The target was endoribonuclease YbeY from Gloeobacterales.

Target sequence: MARAYRLGEDLGTGAKCVKFLINLASTPSMAVVPTAVELCIQAAVDDPVGEARWQSWFDQWLLELQSAGAVELTLRLTDDAEIRRLNARFRGVDAPTDVLSFEFEADDTQALIAEEPLYLGDIVVSVPTATRQAREFGHTLEVELAWLAVHGLLHLLGWDHPDEQSWRAMVTQQARLLKGVNVVYDWPSVYPVG

Starting nanobody, numbered sequentially along the chain: QVQLQQSGGGLVQAGGSLRLSCAASGRSIYKYNLGWFRQAPGKEREFVGGIRLLVNMTTYADSVRGRFTISRDDAKATVYLQMNSLKPEDTAVYYCATGAPRKGLTDAETYSIWGQGTQVTVSS

Here is the predicted structure of the unmutated complex.
């Protein structure tokens, strides 16, 4: 899986999804407020998961991660050609990859309005690469896409895997988050460590 | 702009405890990482511990793990460093700092706003 790179200039800063208004309308003023996640889905290819399921998955994942406030991010589903170009430009690797994460850096010298969600950045997934990986690993494309998306999310939240211990911690967290949305990923059989 | 006001510190006997505070001027502290660093005389500034406030994830230097604890009070926009079982080698000026929420916690270069520093002295 690819490491995150900054992409704000290429994908545009401040891309927003209207879903924030829907989340606010469901938040009563006297009740415990669930984590608000404003997810923008950009499907340059067919999306076998669907917008509603993506939203419910990200809502659950941020809830389980105990997010302390409202966040916004973009999930882009794309082809090998686009992700190869991004991989070459931002990682120096002229090849397709399965997922890239692009952190958005807010200006930390500026006070932020409390109601404004924190933009985490962009997750870019190649659906053709995920399709080939799902077939190779023996599970559905939906399972592979969930795995790649949650991996990208953890990178946007500052998780990293520079060594084996941190990698094991990260994939253990990924599997836990997938289980929370009723997806089982047998990562030891896919990524044997040793 | 975020400004950090530190308080706490002072002189304590070995084995004792202190609590440092770092109050941020903003209200949405979840949008930042906060790190604690220290600098003893004649030494490089070193990482003590940090927190990703968005997801309440903490990391500690090996030298303080199990003795120091980071906590927060979002209503007061304040992060605390509880220091227990203090040792003379914990003597230093302690700094809090904030940085972008997705940067690493341990590298001082990822932090852009720094508090003024608080002296902690641990006598034997």
């Amino acid at each position: 899986m690819a490491r995150a790179y900054r992409l704000g200039e290429d994908l545009g800063t401040g891309a927003k999804c209207v879903k924030f208004l829907i989340n606010l309308a469901s938040t009563p003023s006297m009740a415990v407020v669930p984590t608000a996640v404003e997810l923008c889905i950009q499907a340059a290819v067919d999306d076998p998961v669907g917008e509603a399921r993506w939203q419910s998955w990200f809502d659950q994942w941020l809830l389980e991660l105990q997010s302390a406030g409202a966040v916004e991010l973009t999930l882009r589903l794309t082809d090998d050609a686009e992700i190869r170009r991004l991989n070459a430009r931002f990682r120096g690797v002229d090849a397709p990859t399965d997922v890239l994460s692009f952190e958005f850096e807010a200006d930390d010298t500026q006070a932020l309005i409390a109601e404004e969600p924190l933009y985490l950045g962009d997750i870019v997934v190649s659906v053709p690469t995920a399709t080939r990986q799902a077939r190779e690993f023996g599970h559905t494309l939906e399972v592979e896409l969930a795995w790649l998306a949650v991996h990208g999310l953890l990178h946007l939240l500052g998780w990293d895997h520079p060594d084996e211990q941190s990698w094991r911690a990260m994939v253990t967290q990924q599997a836990r988050l997938l289980k929370g949305v009723n997806v089982v990923y047998d990562w030891p059989s896919v990524y044997p460590v040793g | 702009q975020v400004q950090l006001q530190q308080s706490g510190g002072g002189l304590v006997q070995a084995g004792g405890s202190l609590r440092l505070s770092c109050a941020a001027s903003g209200r949405s502290i979840y949008k930042y990482n906060l790190g604690w660093f220290r600098q003893a005389p004649g030494k490089e500034r070193e990482f003590v511990g940090g927190i990703r406030l968005l997801v309440n994830m903490t990391t500690y230097a090996d030298s303080v793990r199990g003795r120091f604890t980071i906590s927060r009070d979002d209503a007061k926009a304040t992060v605390y460093l509880q220091m227990n079982s203090l040792k003379p080698e914990d003597t230093a000026v302690y700094y809090c700092a904030t940085g972008a929420p997705r940067k690493g916690l341990t590298d001082a270069e990822t932090y852009s706003i720094w508090g003024q520093g608080t002296q902690v002295t641990v006598s034997s």

All structures and outcomes here were computed, and none was confirmed by experiment.

## Candidate 1

Y30→L/L54→N altered the starting nanobody, the first parent. In CDR1, Y30 lay against target A68 and G69 and hydrogen-bonded to A70's backbone. In CDR2, L54 shared a backbone hydrogen bond with target A68 and touched V71 and L157.

Once both mutations were made, the predicted interaction was severely undermined. No reliable pose emerged, perhaps because asparagine suited the nonpolar pocket poorly.

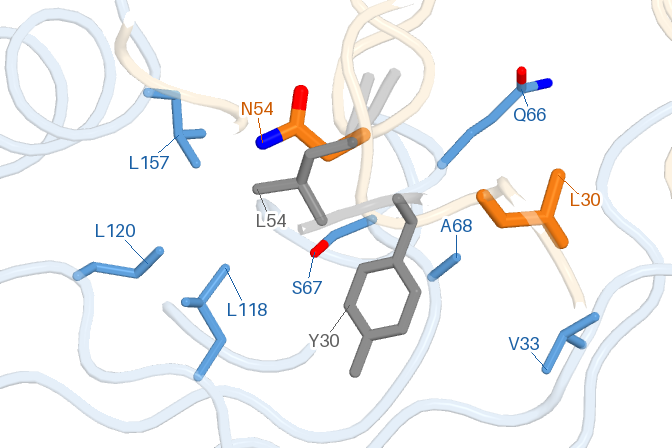
Y30→L/L54→N near target A68, L118 and L157, with old side chains gray, new ones orange and target residues blue. Dashes in these pictures mark polar contacts in a single prediction; some don't hold up in repeat predictions, and the text doesn't count them.

## Candidate 2

Y32→N/V55→M replaced CDR1's Y32, which grazed target L112, and CDR2's V55, which rested on target L157.

With these in the binder, predicted affinity fell sharply, and its placement was uncertain. Such modest original contacts did not explain the loss.

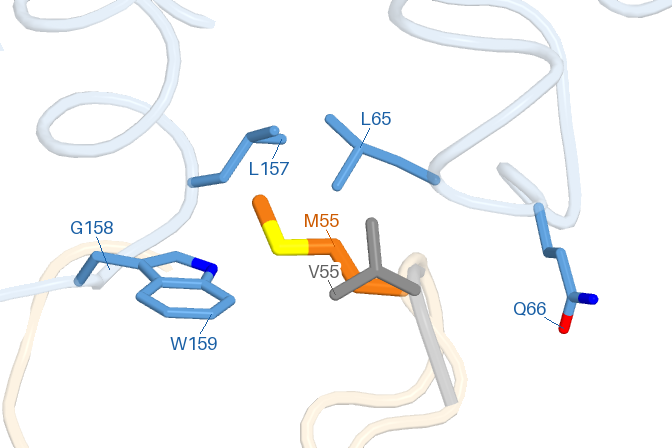
V55→M, overlaid on the parent's pose, near target L65, L157 and W159.

## Candidate 3

R102→H/S112→R changed CDR3. R102 touched target E103, L120 and L156 and hydrogen-bonded to the backbones of F104 and L120. Binder S112 only brushed target D108.

Owing to this pair, the modelled complex weakened greatly. Without a dependable structure, neither mutation could be singled out.

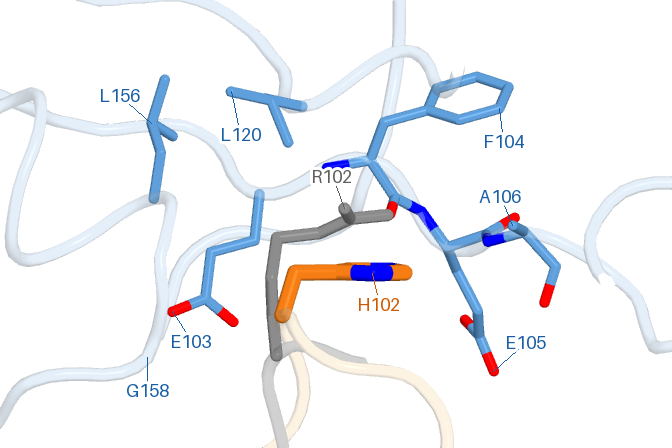
R102→H near target E103, F104, L120 and L156.

## Candidate 4

R102→V/S112→K revisited the well-connected R102 and the peripheral S112.

Once they were exchanged, the computed interaction deteriorated badly, leaving no trustworthy pose. Valine could not supply arginine's side-chain hydrogen bonds, although the lysine might also have mattered.

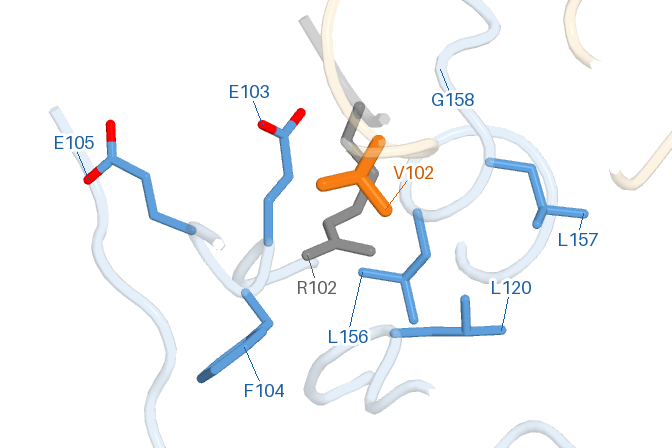
R102→V near target E103, F104 and L120.

## Candidate 5

S28→N/S112→R involved two lightly engaged serines: CDR1's S28 skimmed target I113 and A114, and S112 skimmed target D108.

When both went into the binder, predicted affinity fell, though less steeply than before, and the pose was unresolved. S112→R had now appeared in two setbacks, casting suspicion on it despite the nearby acidic residue.

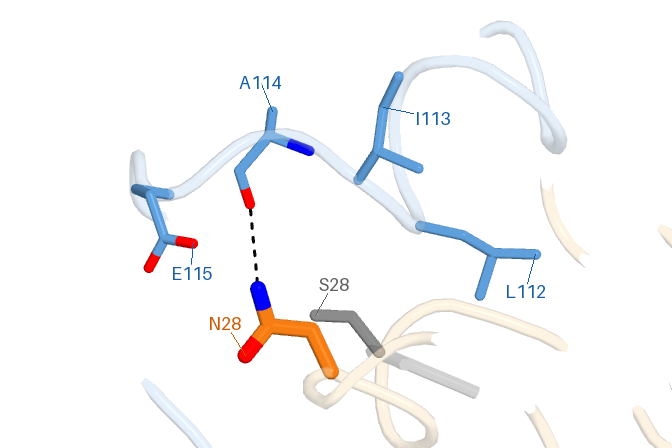
S28→N near target I113 and A114.

## Candidate 6

K31→W/S112→N paired the marginal serine with CDR1's K31, which lay against target L112 and L118 and hydrogen-bonded to the backbones of I113 and E116.

Owing to these mutations, the predicted complex became far weaker, with no settled arrangement. A rigid indole probably could not reach backbone carbonyls as a flexible, charged lysine did.

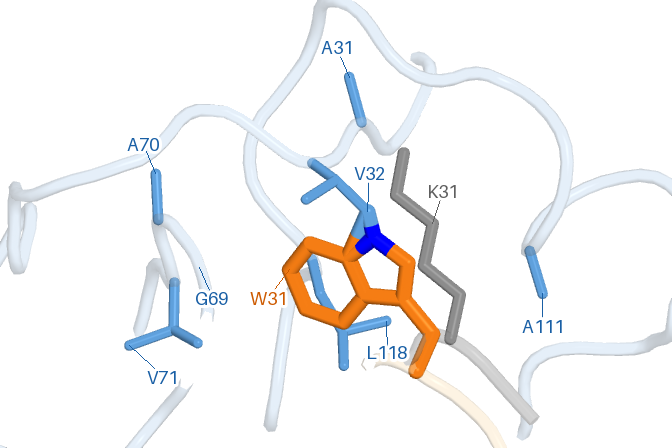
K31→W near target A70, A111 and L118.

## Candidate 7

L54→D/R102→G removed the leucine beside target V71 and L157 and the arginine reaching target E103, F104, L120 and L156.

Once these were replaced, the modelled interaction was heavily undermined and could not be located reliably. Burying aspartate among nonpolar residues would be costly, while glycine offered no side chain for packing.

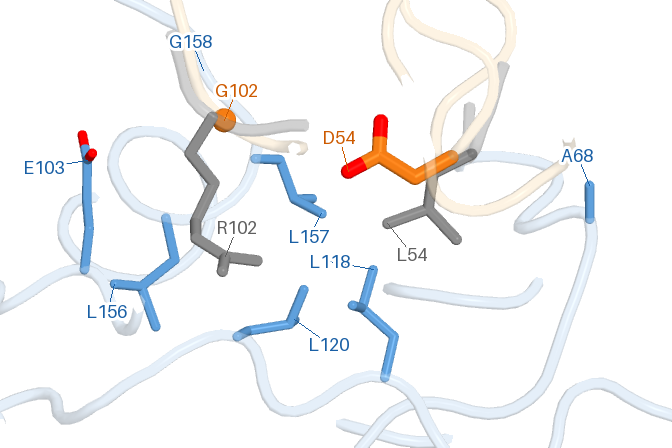
L54→D/R102→G, overlaid on the parent's pose, near target A68, E103, L120 and L157.

## Candidate 8

A100→Q/P101→V changed neighbors in CDR3. A100 had no consistent target contact, and P101 touched target L118.

With the pair in the binder, predicted affinity rose, and this candidate became the parent. Q100 lay along target E105 and hydrogen-bonded to A106's backbone, while V101 touched both L118 and L157. The gain plausibly came from matching a polar side chain to the loop and a branched hydrophobic one to the leucines, though their shares were unknown.

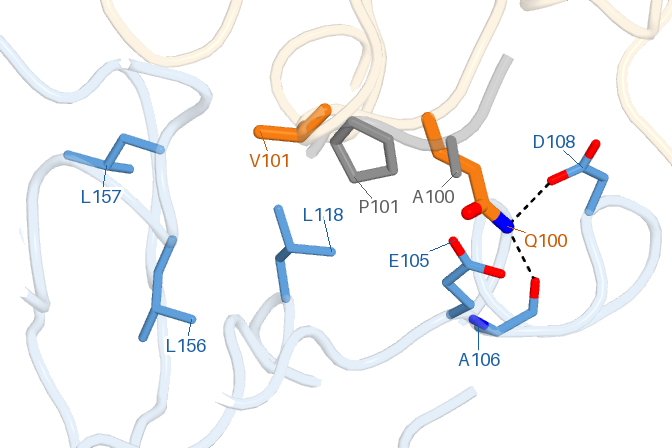
A100→Q/P101→V near target E105, A106, L118 and L157.

## Candidate 9

Q100→G/V101→P replaced the glutamine contacting target E105 and A106 and the valine contacting target L118 and L157.

Owing to this exchange, the computed complex weakened drastically and lacked a credible pose. The candidate differed from the starting design only by glycine at 100, suggesting that added loop flexibility compounded the loss of contacts.

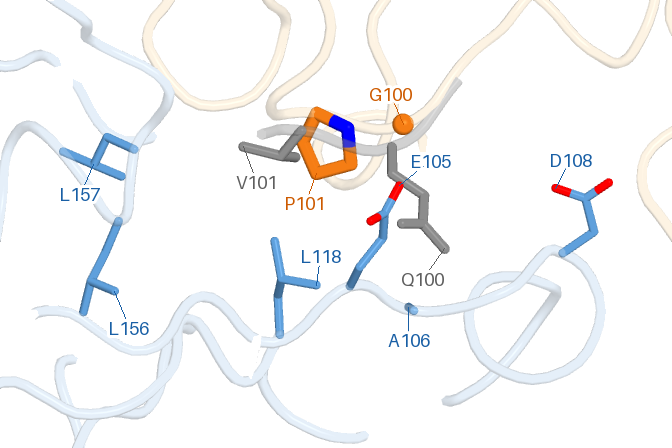
Q100→G/V101→P near target E105, A106, L118 and L157.

## Candidate 10

Y30→W/R102→H came next. In the parent, Y30 covered target A68, G69 and A70 and hydrogen-bonded to A70's backbone, while R102 now touched just E103 and L156.

Once both mutations were made, the predicted interaction strengthened, and both were carried forward. W30 gave up the hydrogen bond but spanned target A68, G69 and L118, probably benefiting from its broader ring. H102 lay against target E103 and E105 and hydrogen-bonded to F104's backbone. R102→H had also featured in candidate 3, so its value apparently depended on the accompanying residues.

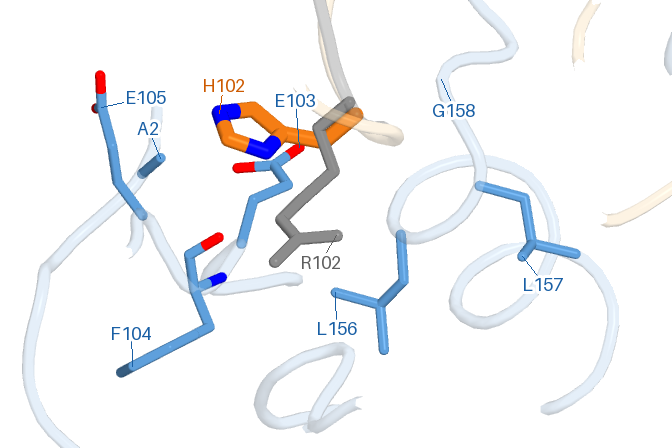
R102→H near target E103, F104 and E105.

## Candidate 11

K31→Y/K103→R replaced two binder lysines. K31 touched target L112 and hydrogen-bonded to the I113 and E116 backbones, while CDR3's K103 formed a salt bridge with target E105.

When these entered the binder, predicted affinity dropped steeply. R103 kept the salt bridge. Y31 hydrogen-bonded to the backbones of target A114 and E116 and touched A114, E115 and L118. Losing the I113 bond and the positive charge at 31 may have hurt, but the contacts alone hardly explained so large a decline.

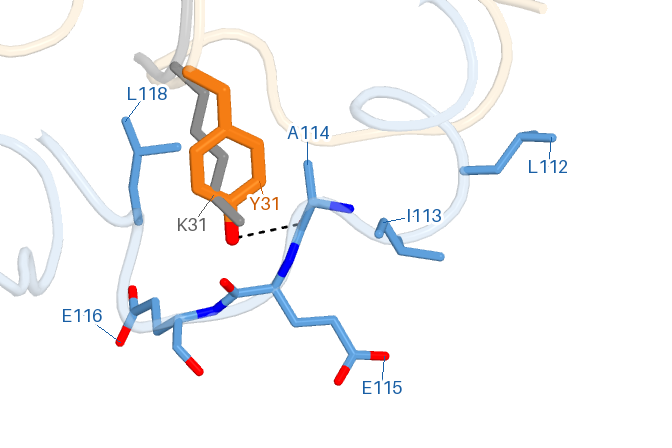
K31→Y near target I113, A114, E116 and L118.

## Candidate 12

R52→L/V55→M altered CDR2. R52 touched target G158 and hydrogen-bonded to its backbone, whereas V55 now only grazed target L65, Q66 and L157.

Owing to the two changes, the modelled complex weakened markedly, and its geometry was uncertain. Leucine could not replace arginine's hydrogen bond, although methionine, present in an earlier setback, was also suspect.

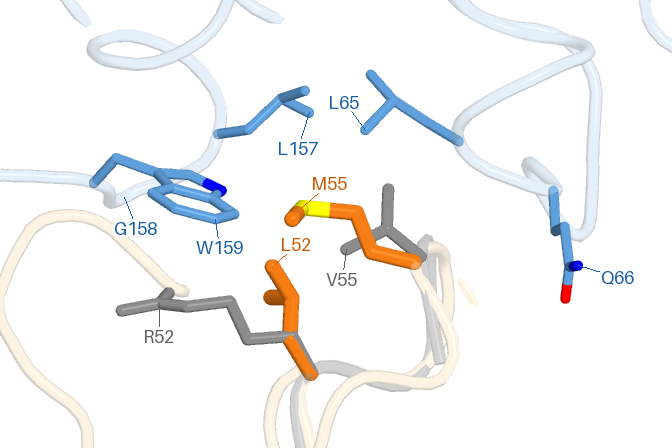
R52→L/V55→M, overlaid on the parent's pose, near target L65, L157 and G158.

## Candidate 13

K31→W/Q100→Y replaced two residues that hydrogen-bonded to target backbone, K31 at I113 and E116 and Q100 at A106.

Once the aromatics were introduced, the predicted interaction suffered greatly, with no convincing pose. Both sites may have needed slender, flexible polar side chains, and every aromatic tried at 31 had accompanied a large loss.

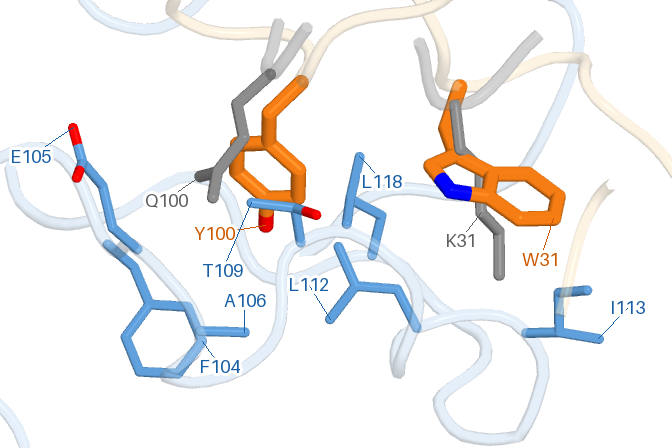
K31→W/Q100→Y near target E105, A106, I113 and L118.

## Candidate 14

L54→Q/H102→K changed L54, which touched target V71 and shared a backbone bond with A68, and H102, which nestled against target E103, F104 and E105.

With these in the binder, predicted affinity plunged and no clear pose remained. A third polar replacement at 54 had fared poorly, suggesting a need for hydrophobic packing there, though none was tested alone.

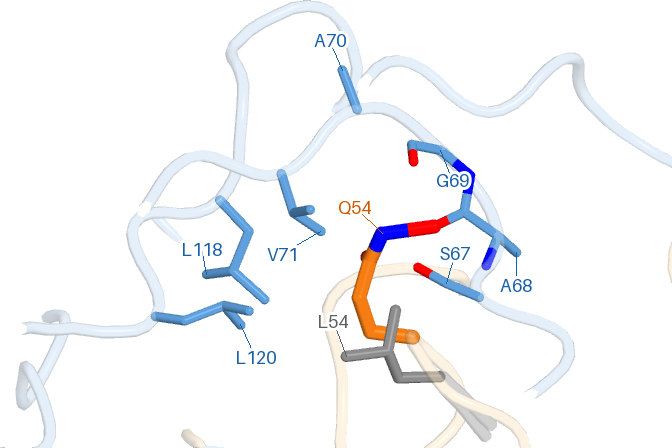
L54→Q near target A68, V71 and L118.

## Candidate 15

V55→A/K103→N shortened the valine that brushed target L65, Q66 and L157 and neutralized the lysine paired with target E105.

Owing to these mutations, the computed complex was much weaker, and its structure was doubtful. Losing the salt bridge was a plausible cause, and alanine also offered the nearby leucines less surface.

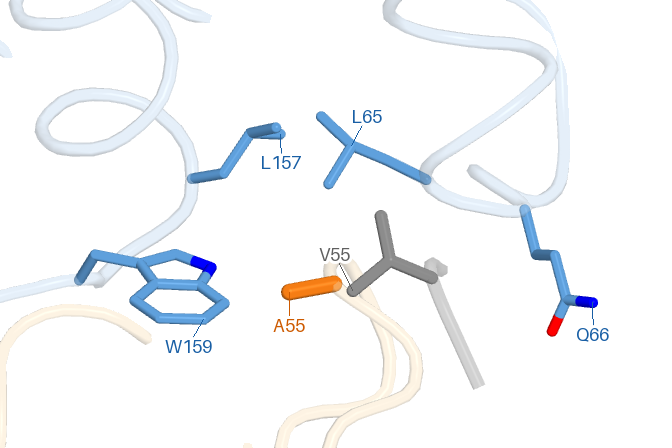
V55→A near target L65, Q66 and L157.

## Candidate 16

K31→R/V55→Y replaced the lysine touching target L112 and bonded to the I113 and E116 backbones, together with the valine loosely adjoining target L65, Q66 and L157.

Once both were made, the predicted interaction strengthened, and the pair was kept. R31 preserved both backbone bonds and traded L112 for L118. Y55 packed against target L65, L157 and W159 and hydrogen-bonded to W159 and the L157 backbone. Its ring and hydroxyl probably filled this site as valine, alanine and methionine could not, although the arginine may have shared the credit.

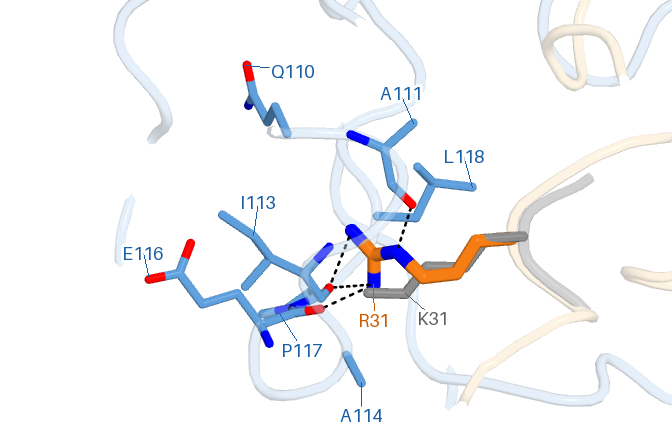
K31→R near target I113, E116 and L118.

## What the predictions favored

Candidate 16 was the best overall, carrying Y30→W/K31→R/V55→Y/A100→Q/P101→V/R102→H. Its interface was confidently modelled, and its predicted binding far surpassed that of the start.

Final sequence: QVQLQQSGGGLVQAGGSLRLSCAASGRSIWRYNLGWFRQAPGKEREFVGGIRLLYNMTTYADSVRGRFTISRDDAKATVYLQMNSLKPEDTAVYYCATGQVHKGLTDAETYSIWGQGTQVTVSS

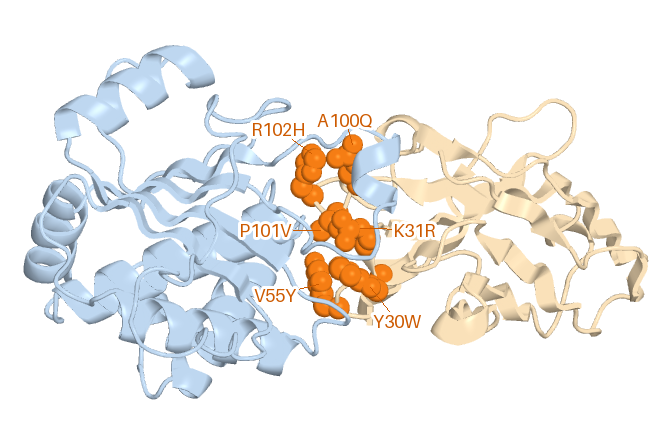
The final complex, with the target pale blue, the binder pale orange and side chains differing from the start as orange spheres.

The predictions favored nonpolar packing across the target's hydrophobic surface. Binder W30 covered target A68, G69 and L118, L54 met V71, and V101 bridged L118 and L157. Binder Y55 added an aromatic ring with hydrogen-bonding ability beside target L65, L157 and W159, with M57 also resting on W159.

Along the target's loops, the predictions favored hydrogen-bond donors and positive charge. Binder position 31 suited arginine or lysine for the I113 and E116 backbones, R52 reached the G158 backbone, and Q100 reached that of A106. Binder H102 fitted beside target E103 and E105, while K103 supplied the salt bridge to E105.

The changes to avoid were aromatics at binder position 31, polar residues at 54, methionine or alanine at 55, glycine or tyrosine at 100, and loss of charge at 52 or 103. Valine, glycine or lysine at 102 and every replacement of binder S112 also accompanied predicted losses. Because the mutations came in pairs, these preferences remained inferences about individual positions.